Client: My target is a ribosomal protein eL8/eL30/eS12/Gadd45 domain-containing protein from Apansporoblastina, possibly just one domain of it: MAKKITKQTGISTQLPLAMRTGKFAAGFKRTLLNIIKNKAQCVIVAANIPEDMRRLLEYYCVLSNNTPMKFYEGSNNELSVLAGLKFRTSVISILDQGEADLIGQAE

The starting binder is a nanobody: DVQLQASGGGSVQAGGSLRLSCVASQNISDLDLMGWYRQVPGSQRERVALIVLDIKLYAGSVEGRFTISRDNAKNSIYLQMNNLKPEDSAVYYCRAWLDGDYWGQGTQVTVSS

Predicted complex (target, then binder):
């Protein structure tokens, strides 16, 4: 039975834990504000976000002392399901990762 | 499901003006992105003017000549195009992002020398 090696420590594994044990804000506007205020530990972005929205996030992440951006391979629908949200979102800002390890490891 | 209806295209001489309108079937006040793209046959659609939240973004080639605006009461976005040039000729599409990506049908703009 073939299994993926080490990819299970990425966003798919860690985001649910961060949502349960940490602090977050979902949504493009709320996330952008948290980035500007330097309150985000990292930002999780869905693959289907429009390019101009992604570029704006990237710009402010650089300005806010290089806030990390993590790109989830799935759509906004899949990201919302993974995060356990009852609404669709293309972006989630993590204010406190809690017991998760979203910041310290490459995916 | 958001439906977008674009209108206001037409033919004008260089230096002229046109105003494009895009009416949404639903409330536009909470859209994360709305605006206008254009396409010349054989090319990809290119950004013309967008409103991302309250931030207006323009392509360099239209900055100073085009103005994007919205009227939430009418569920509409507008593109005022002044000092039109032949290179502005294209099909103009309106776009919105809410819980997914929505595109209107195009409206043709033709600028003659």
């Amino acid at each position: 039975m073939a299994k993926k090696i080490t990819k299970q420590t990425g966003i798919s594994t860690q985001l649910p834990l961060a949502m349960r044990t940490g602090k977050f804000a979902a949504g493009f506007k709320r996330t952008l504000l948290n980035i500007i205020k330097n309150k985000a530990q990292c930002v999780i972005v869905a693959a289907n976000i429009p390019e101009d929205m992604r570029r704006l996030l990237e710009y402010y992440c650089v300005l806010s002392n290089n806030t990390p951006m993590k790109f989830y391979e799935g759509s906004n629908n899949e990201l919302s399901v993974l995060a356990g949200l009852k609404f669709r979102t293309s972006v989630i800002s993590i204010l406190d990762q809690g017991e998760a390890d979203l910041i310290g490891q490459a995916e | 499901d958001v439906q977008l209806q674009a209108s206001g295209g037409g033919s004008v001489q260089a230096g002229g003006s046109l105003r494009l309108s895009c009416v949404a079937s639903q409330n536009i006040s909470d859209l994360d992105l709305m605006g206008w793209y254009r396409q010349v046959p054989g090319s990809q659609r290119e950004r013309v003017a967008l409103i991302v939240l309250d931030i207006k973004l323009y392509a360099g080639s239209v900055e100073g000549r085009f103005t994007i605006s919205r009227d939430n009461a009418k569920n509409s976005i507008y593109l005022q195009m002044n000092n039109l040039k032949p290179e502005d000729s294209a099909v103009y599409y309106c776009r919105a992002w809410l819980d997914g990506d929505y595109w209107g049908q195009g409206t043709q703009v033709t600028v003659s020398s």

How does it sit?

Consultant: The structures and binding effects here are all computed, and none has been checked by experiment. Numbering is sequential along each chain, with no antibody scheme.

The binder's CDR1 and CDR2 loops cover a largely nonpolar patch formed by the target's Phe28, Pro50, Met53 and Leu56. Framework Arg47 makes a salt bridge with target Asp52. In CDR3, Trp97 lies against target Asn48, Pro50, Met53 and Asn76, while Asp99 reaches target Asn76 and Arg88.

Client: The first step changes Gly100 to Asp in CDR3, where the glycine only grazes target Asn76. What happens?

Consultant: The substitution is predicted to be helpful, and this becomes the working design. Asp100 lightly touches target Arg88, and the binder's Asp99 gains a backbone hydrogen bond to that arginine. Extra negative charge near a positive side chain plausibly helps settle the loop.

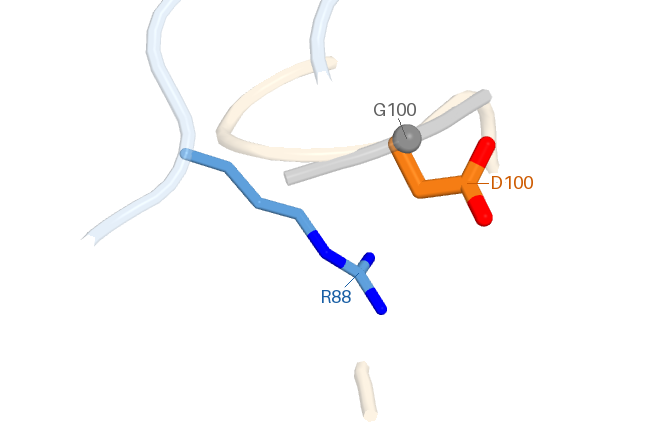
Gly100 to Asp beside target Arg88, with the old side chain in gray, the new one in orange and target residues in blue. Only one of the repeated predictions is pictured each time, with dashes for its possible hydrogen bonds; only those that persist from model to model count as bonds in the text.

Client: What about Leu50 to Met with Leu53 to Ile, both in CDR2? Leu50 rests on target Asp52, and Leu53 on target Phe28 and Lys29.

Consultant: Computed binding goes down sharply. Met50 hardly reaches Asp52, and the binder's Asp99 loses its backbone bond to target Arg88. Ile53 keeps the old partners and adds target Leu32. The looser fit at Asp52 may contribute, but the substitutions cannot be separated.

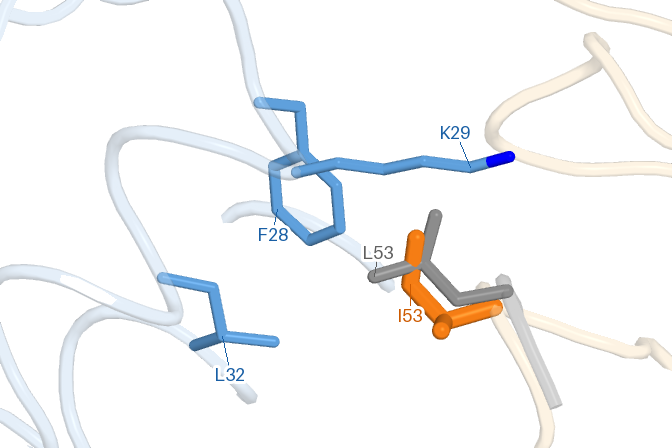
Leu53 to Ile, with target Phe28, Lys29 and Leu32.

Client: In CDR1, Asp32 sits against target Phe28 and Met53. How does Asp32 to Gly fare?

Consultant: It ranks far lower, and the binder can no longer be placed reliably. Glycine removes the side chain and makes the backbone more flexible, so it may both leave a gap and loosen the loop.

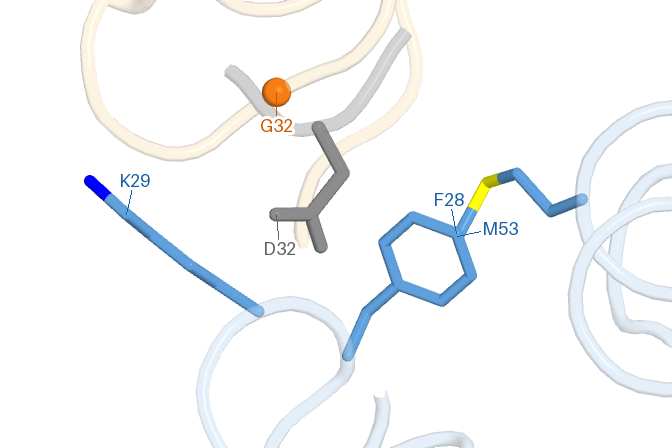
Asp32 to Gly, laid onto the working design's pose, with target Phe28, Lys29 and Met53.

Client: And Trp97 to Thr? In the working design, the tryptophan covers target Asn48, Pro50 and Met53.

Consultant: Predicted affinity falls steeply, with no dependable binding position. A broad aromatic ring suits the nonpolar surfaces of proline and methionine, and threonine is probably too small to span them.

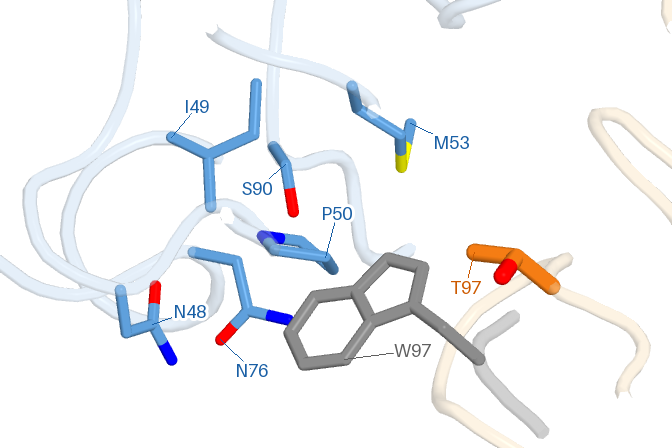
Trp97 to Thr, with target Asn48, Pro50 and Met53 among the residues drawn.

Client: Suppose we pair Trp97 to Tyr with Asp99 to Gly. Besides those tryptophan contacts, this involves Asp99's contact with target Arg88 and its backbone bonds to target Asn76 and Arg88.

Consultant: The pair is predicted to be very harmful, and the arrangement of the complex becomes uncertain. Shrinking the ring and removing the acid could each weaken CDR3's hold, though this step cannot apportion the loss.

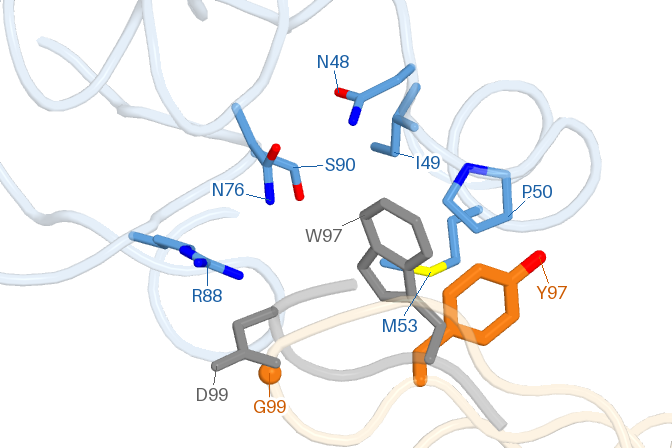
Trp97 to Tyr and Asp99 to Gly, overlaid on the working design's pose, with target Pro50, Met53, Asn76 and Arg88.

Client: Also in CDR3, Arg95 leans on target Pro50. What does Arg95 to Leu do?

Consultant: Computed binding drops a long way, and no trustworthy pose emerges. The proline contact hardly explains so large an effect. Arginine may also support the loop's shape or complement the nearby negative charge of target Asp52.

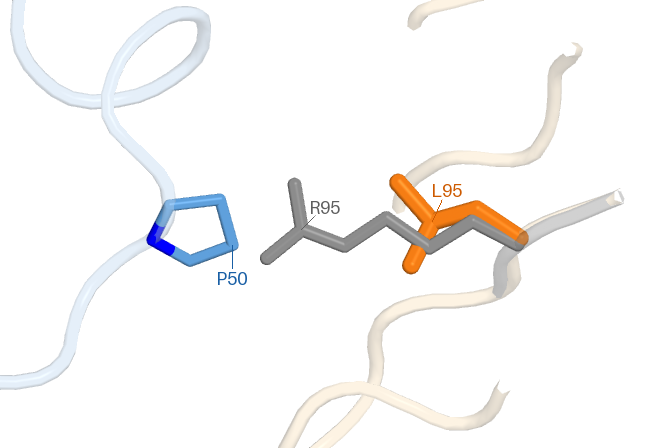
Arg95 to Leu, placed on the working design's pose, with target Pro50.

Client: How about Trp97 to Tyr alone, at the position facing target Asn48, Pro50 and Met53?

Consultant: That ranks much lower. Tyr97 keeps Pro50 and Met53 and hydrogen-bonds to target Ser90, but loses Asn48. The binder's Tyr37 and Arg95 gain polar links to target Asp52, while its Leu53 and Ile55 leave target Phe28 and Leu56. The smaller ring seems to shift the binder, and the new bonds apparently cannot repay the lost nonpolar contact.

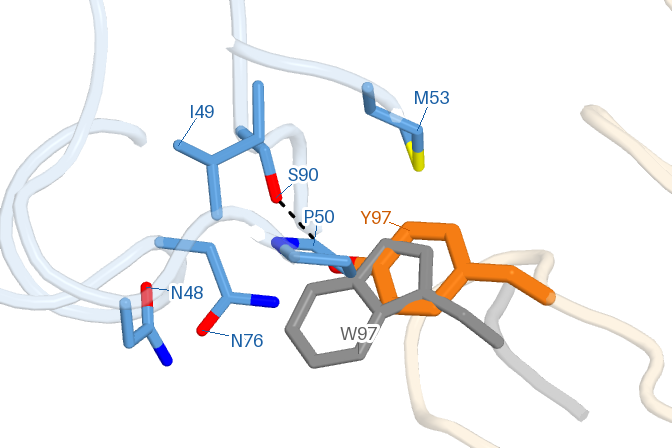
Trp97 to Tyr, with target Asn48, Pro50, Met53 and Ser90.

Client: Then take Trp97 to Tyr with Asp99 to Tyr. The original residues meet the target around Pro50 and at Asn76 and Arg88, respectively.

Consultant: Predicted affinity falls heavily. Tyr97 sits as before, and the same CDR2 contacts disappear. Tyr99 touches Arg88 but keeps its backbone bond only to Asn76. The binder's Ser29 and Leu31 gain backbone bonds to target Lys29. Since Tyr97 alone brings a large loss, we learn mainly that Tyr99 does not rescue it.

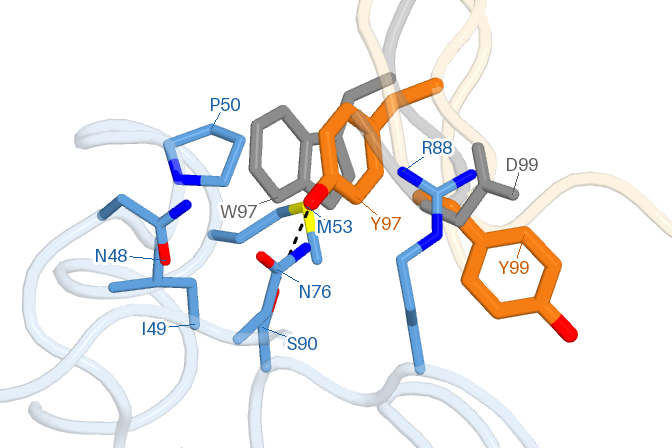
Trp97 to Tyr and Asp99 to Tyr, with target Pro50, Met53, Asn76 and Arg88.

Client: What of Arg95 to Gly plus Asp99 to Arg? The first touches target Pro50, the second target Asn76 and Arg88.

Consultant: Together they are predicted to be severely harmful, leaving the binder's placement unresolved. Arg99 would bring positive charge toward Arg88, and Gly95 removes a long side chain. Either could be responsible.

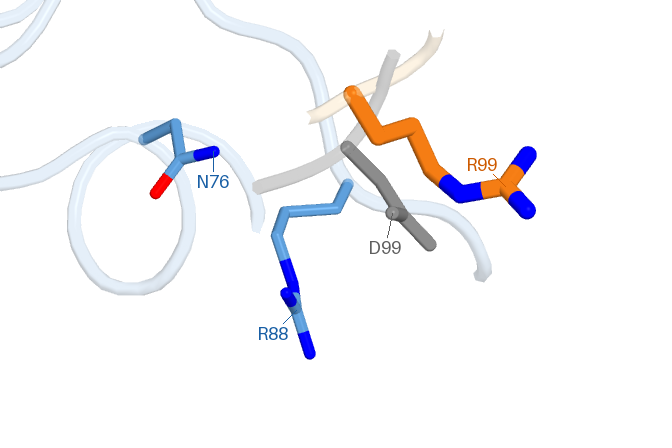
Asp99 to Arg, with target Asn76 and Arg88.

Client: Next is Val52 to Leu with Arg95 to Lys. The binder's Val52 nestles against target Phe28 and Leu56, and Arg95 against target Pro50.

Consultant: This variant ranks far lower and has no convincing pose, although both substitutions are conservative. Leucine might crowd the valine's space, or lysine might lack the reach and flat tip of arginine.

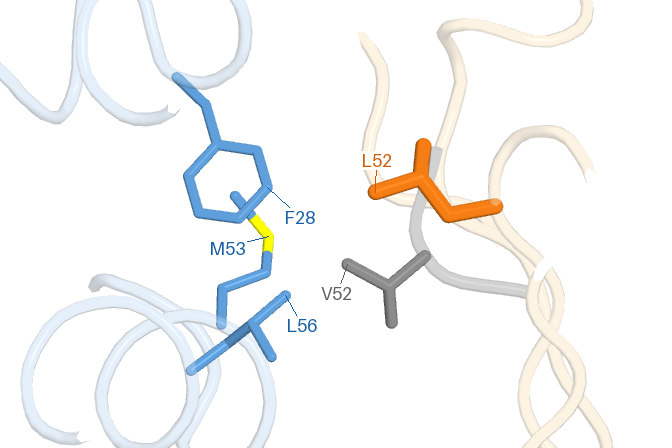
Val52 to Leu, superposed on the working design's pose, with target Phe28, Met53 and Leu56.

Client: And Leu50 to Ser with Leu53 to Thr? Those leucines still meet target Asp52 and the target's Phe28 and Lys29, respectively.

Consultant: Computed binding goes up, so both substitutions enter the working design. Ser50 hydrogen-bonds to Asp52, and Thr53 retains Phe28 and Lys29. The binder's Tyr37 also bonds to Asp52, while its Leu33 and Val52 come into contact with it. A small hydroxyl side chain probably accommodates that carboxylate better than leucine does, though this step cannot assign the credit.

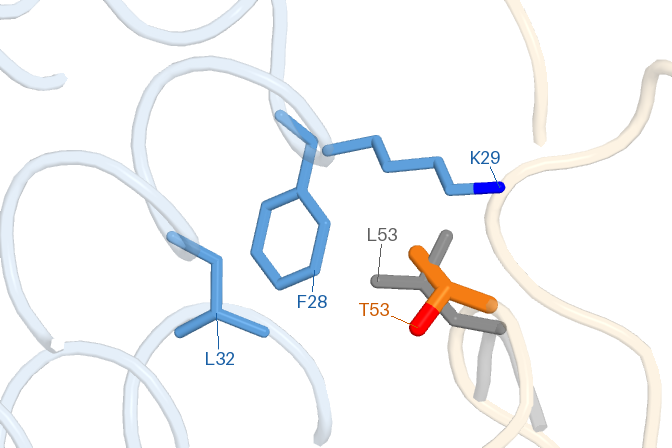
Leu53 to Thr, with target Phe28, Lys29 and Leu32.

Client: Would Asp32 to Glu matter, given that the aspartate touches target Phe28 and Met53?

Consultant: It is predicted to be harmless, with no clear gain, so Asp32 stays. Glu32 keeps Met53 but loses Phe28. Set beside the glycine result, this suggests that having a side chain here matters more than its exact length.

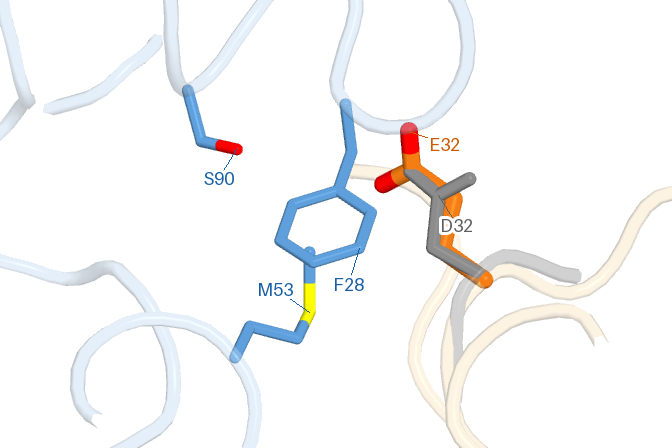
Asp32 to Glu, with target Phe28, Met53 and Ser90.

Client: Consider Val52 to Ala with Asp99 to Gly. The valine now contacts target Phe28, Asp52, Met53 and Leu56. The aspartate touches target Arg88 and has a backbone bond to target Asn76.

Consultant: Predicted affinity falls drastically, and the binding mode is unclear. Alanine could leave a cavity while glycine strips away the acid beside Arg88, but their separate costs are unknown.

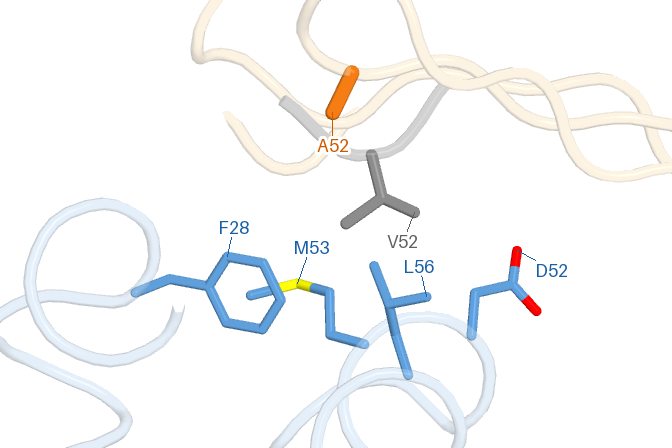
Val52 to Ala, laid over the working design's pose, with target Phe28, Asp52, Met53 and Leu56.

Client: What about Asp99 to Glu, starting from those same contacts with target Asn76 and Arg88?

Consultant: It ranks higher and joins the working design. Glu99 makes backbone bonds to Asn76 and Arg88, and its side chain hydrogen-bonds to Asn76 and target Ser90, including the serine's backbone. It also lies along the target's Arg88, Thr89 and Ser90. The charge is unchanged, so the extra carbon likely helps by letting the carboxylate reach these partners.

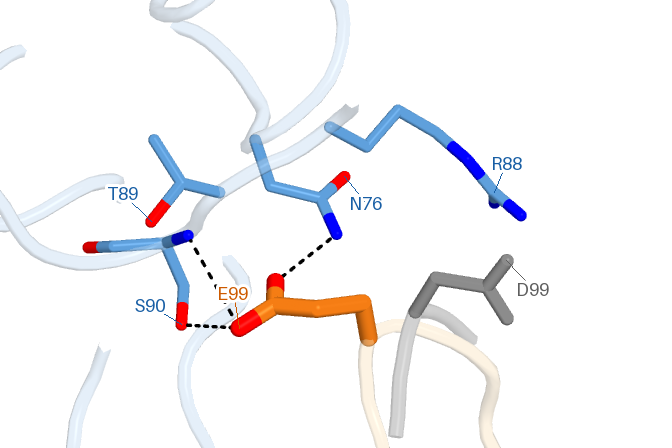
Asp99 to Glu, with target Asn76, Arg88, Thr89 and Ser90.

Client: How do Leu33 to Ala and Leu57 to Arg do together? Leu33, in CDR1, contacts target Asp52 and Met53, while Leu57, in CDR2, just brushes Asp52.

Consultant: Computed binding goes down markedly. Arg57 forms a salt bridge with Asp52 but also approaches the positive target Arg55, and Ala33 keeps only Met53. The binder's Tyr37 loses its bond to Asp52, Thr53 leaves target Lys29, and Glu99 loses its backbone bond to target Arg88. Repulsion and a poorer fit may outweigh the new bridge.

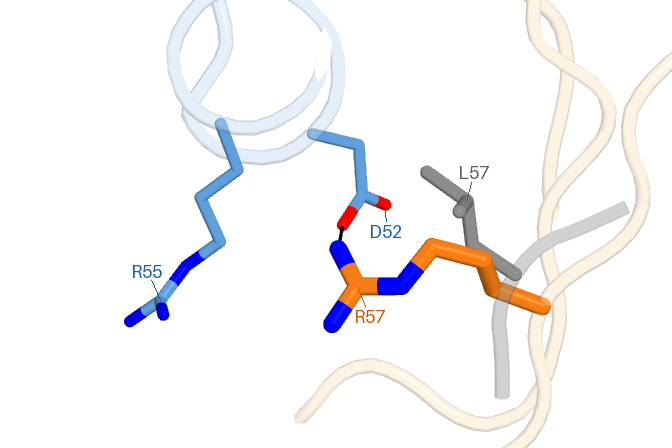
Leu57 to Arg, with target Asp52 and Arg55.

Client: And Leu33 to Met with Glu99 to Asp? Leu33 has those same partners, and Glu99 holds the target's Asn76 and the loop from Arg88 to Ser90.

Consultant: This is predicted to be harmful, so the working design stands. Met33 keeps Met53 and trades Asp52 for target Pro50. Asp99 bonds to Asn76 through the backbone and forms a salt bridge with Arg88, but no longer reaches Thr89 or Ser90. That fits the earlier advantage of glutamate, although Met33 may contribute too.

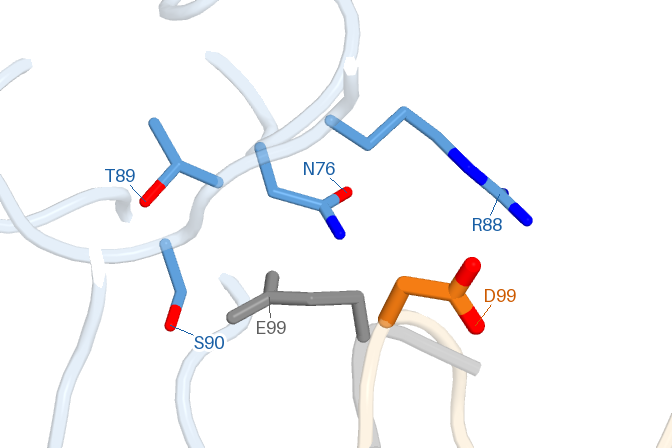
Glu99 to Asp, with target Asn76, Arg88, Thr89 and Ser90.

Client: What happens with Asp32 to Trp and Val52 to Leu? Both existing residues touch target Phe28 and Met53, and the valine also meets target Asp52 and Leu56.

Consultant: The design ranks far lower, without a reliable placement on the target. Enlarging two side chains that face the same patch may overcrowd it.

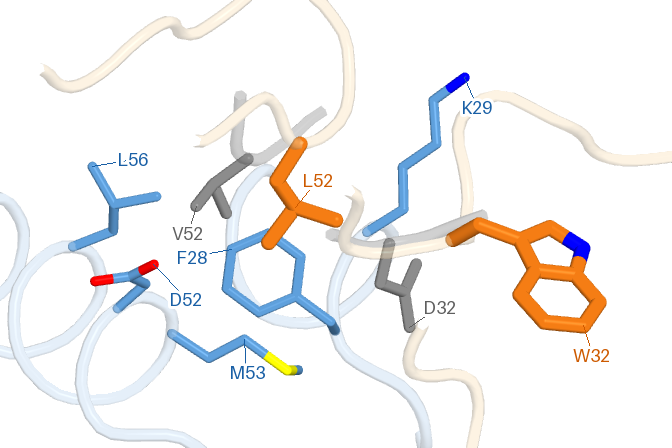
Val52 to Leu and Asp32 to Trp, with target Phe28, Lys29, Asp52, Met53 and Leu56.

Client: What about Thr53 to Leu, where the threonine rests against target Phe28 and Lys29?

Consultant: Predicted affinity is essentially unchanged, and Thr53 stays. Leu53 touches the same residues. The binder's Leu33 and Tyr37 lose their links to target Asp52, and Glu99 its backbone bond to target Arg88, at little apparent cost. Since leucine does about as well here, Ser50 is the likelier source of the earlier paired gain.

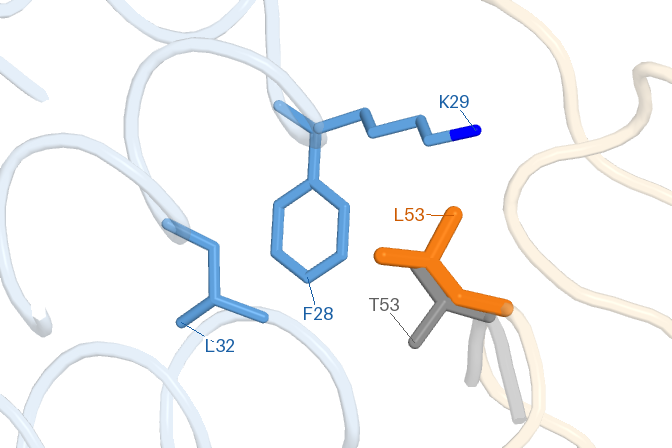
Thr53 to Leu, with target Phe28, Lys29 and Leu32.

Client: Which design comes out best overall?

Consultant: The one carrying Leu50 to Ser, Leu53 to Thr, Asp99 to Glu and Gly100 to Asp. It ranks far higher than the start, and its interface is predicted with confidence. Its sequence is: DVQLQASGGGSVQAGGSLRLSCVASQNISDLDLMGWYRQVPGSQRERVASIVTDIKLYAGSVEGRFTISRDNAKNSIYLQMNNLKPEDSAVYYCRAWLEDDYWGQGTQVTVSS

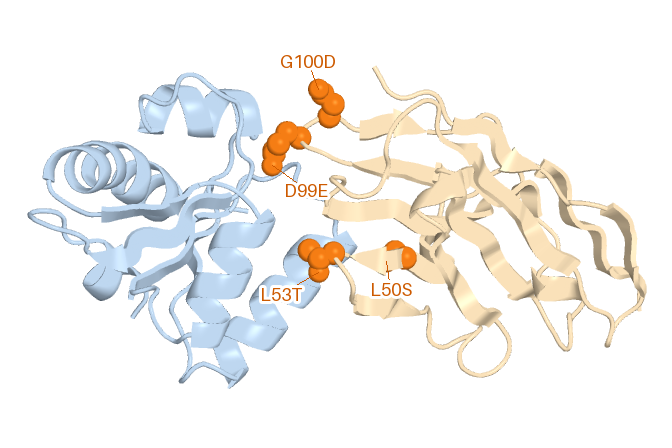
The final complex, with the target in pale blue, the binder in pale orange and side chains that differ from the start as orange spheres.

Client: So what does this target want from a binder?

Consultant: The predictions favor close coverage of the target's Phe28, Pro50, Met53 and Leu56. That means keeping the binder's large Trp97 ring, Arg95, and Asp or Glu at position 32. Val52 and Leu33 also look worth keeping, though they change only in paired substitutions, while position 53 accepts Thr or Leu.

Target Asp52 appears to prefer polar partners, supplied by the binder's Ser50, Tyr37 and Arg47. Around target Asn76 and Arg88 to Ser90, the predictions favor acids: Glu99 for its reach, and Asp100, which forms a salt bridge with Arg88 in the final complex.

They argue against a smaller residue at binder position 97, glycine at 32 and leucine at 95. Less certainly, they discourage added bulk against Phe28 and Met53, and new positive charge beside target Arg55 or Arg88.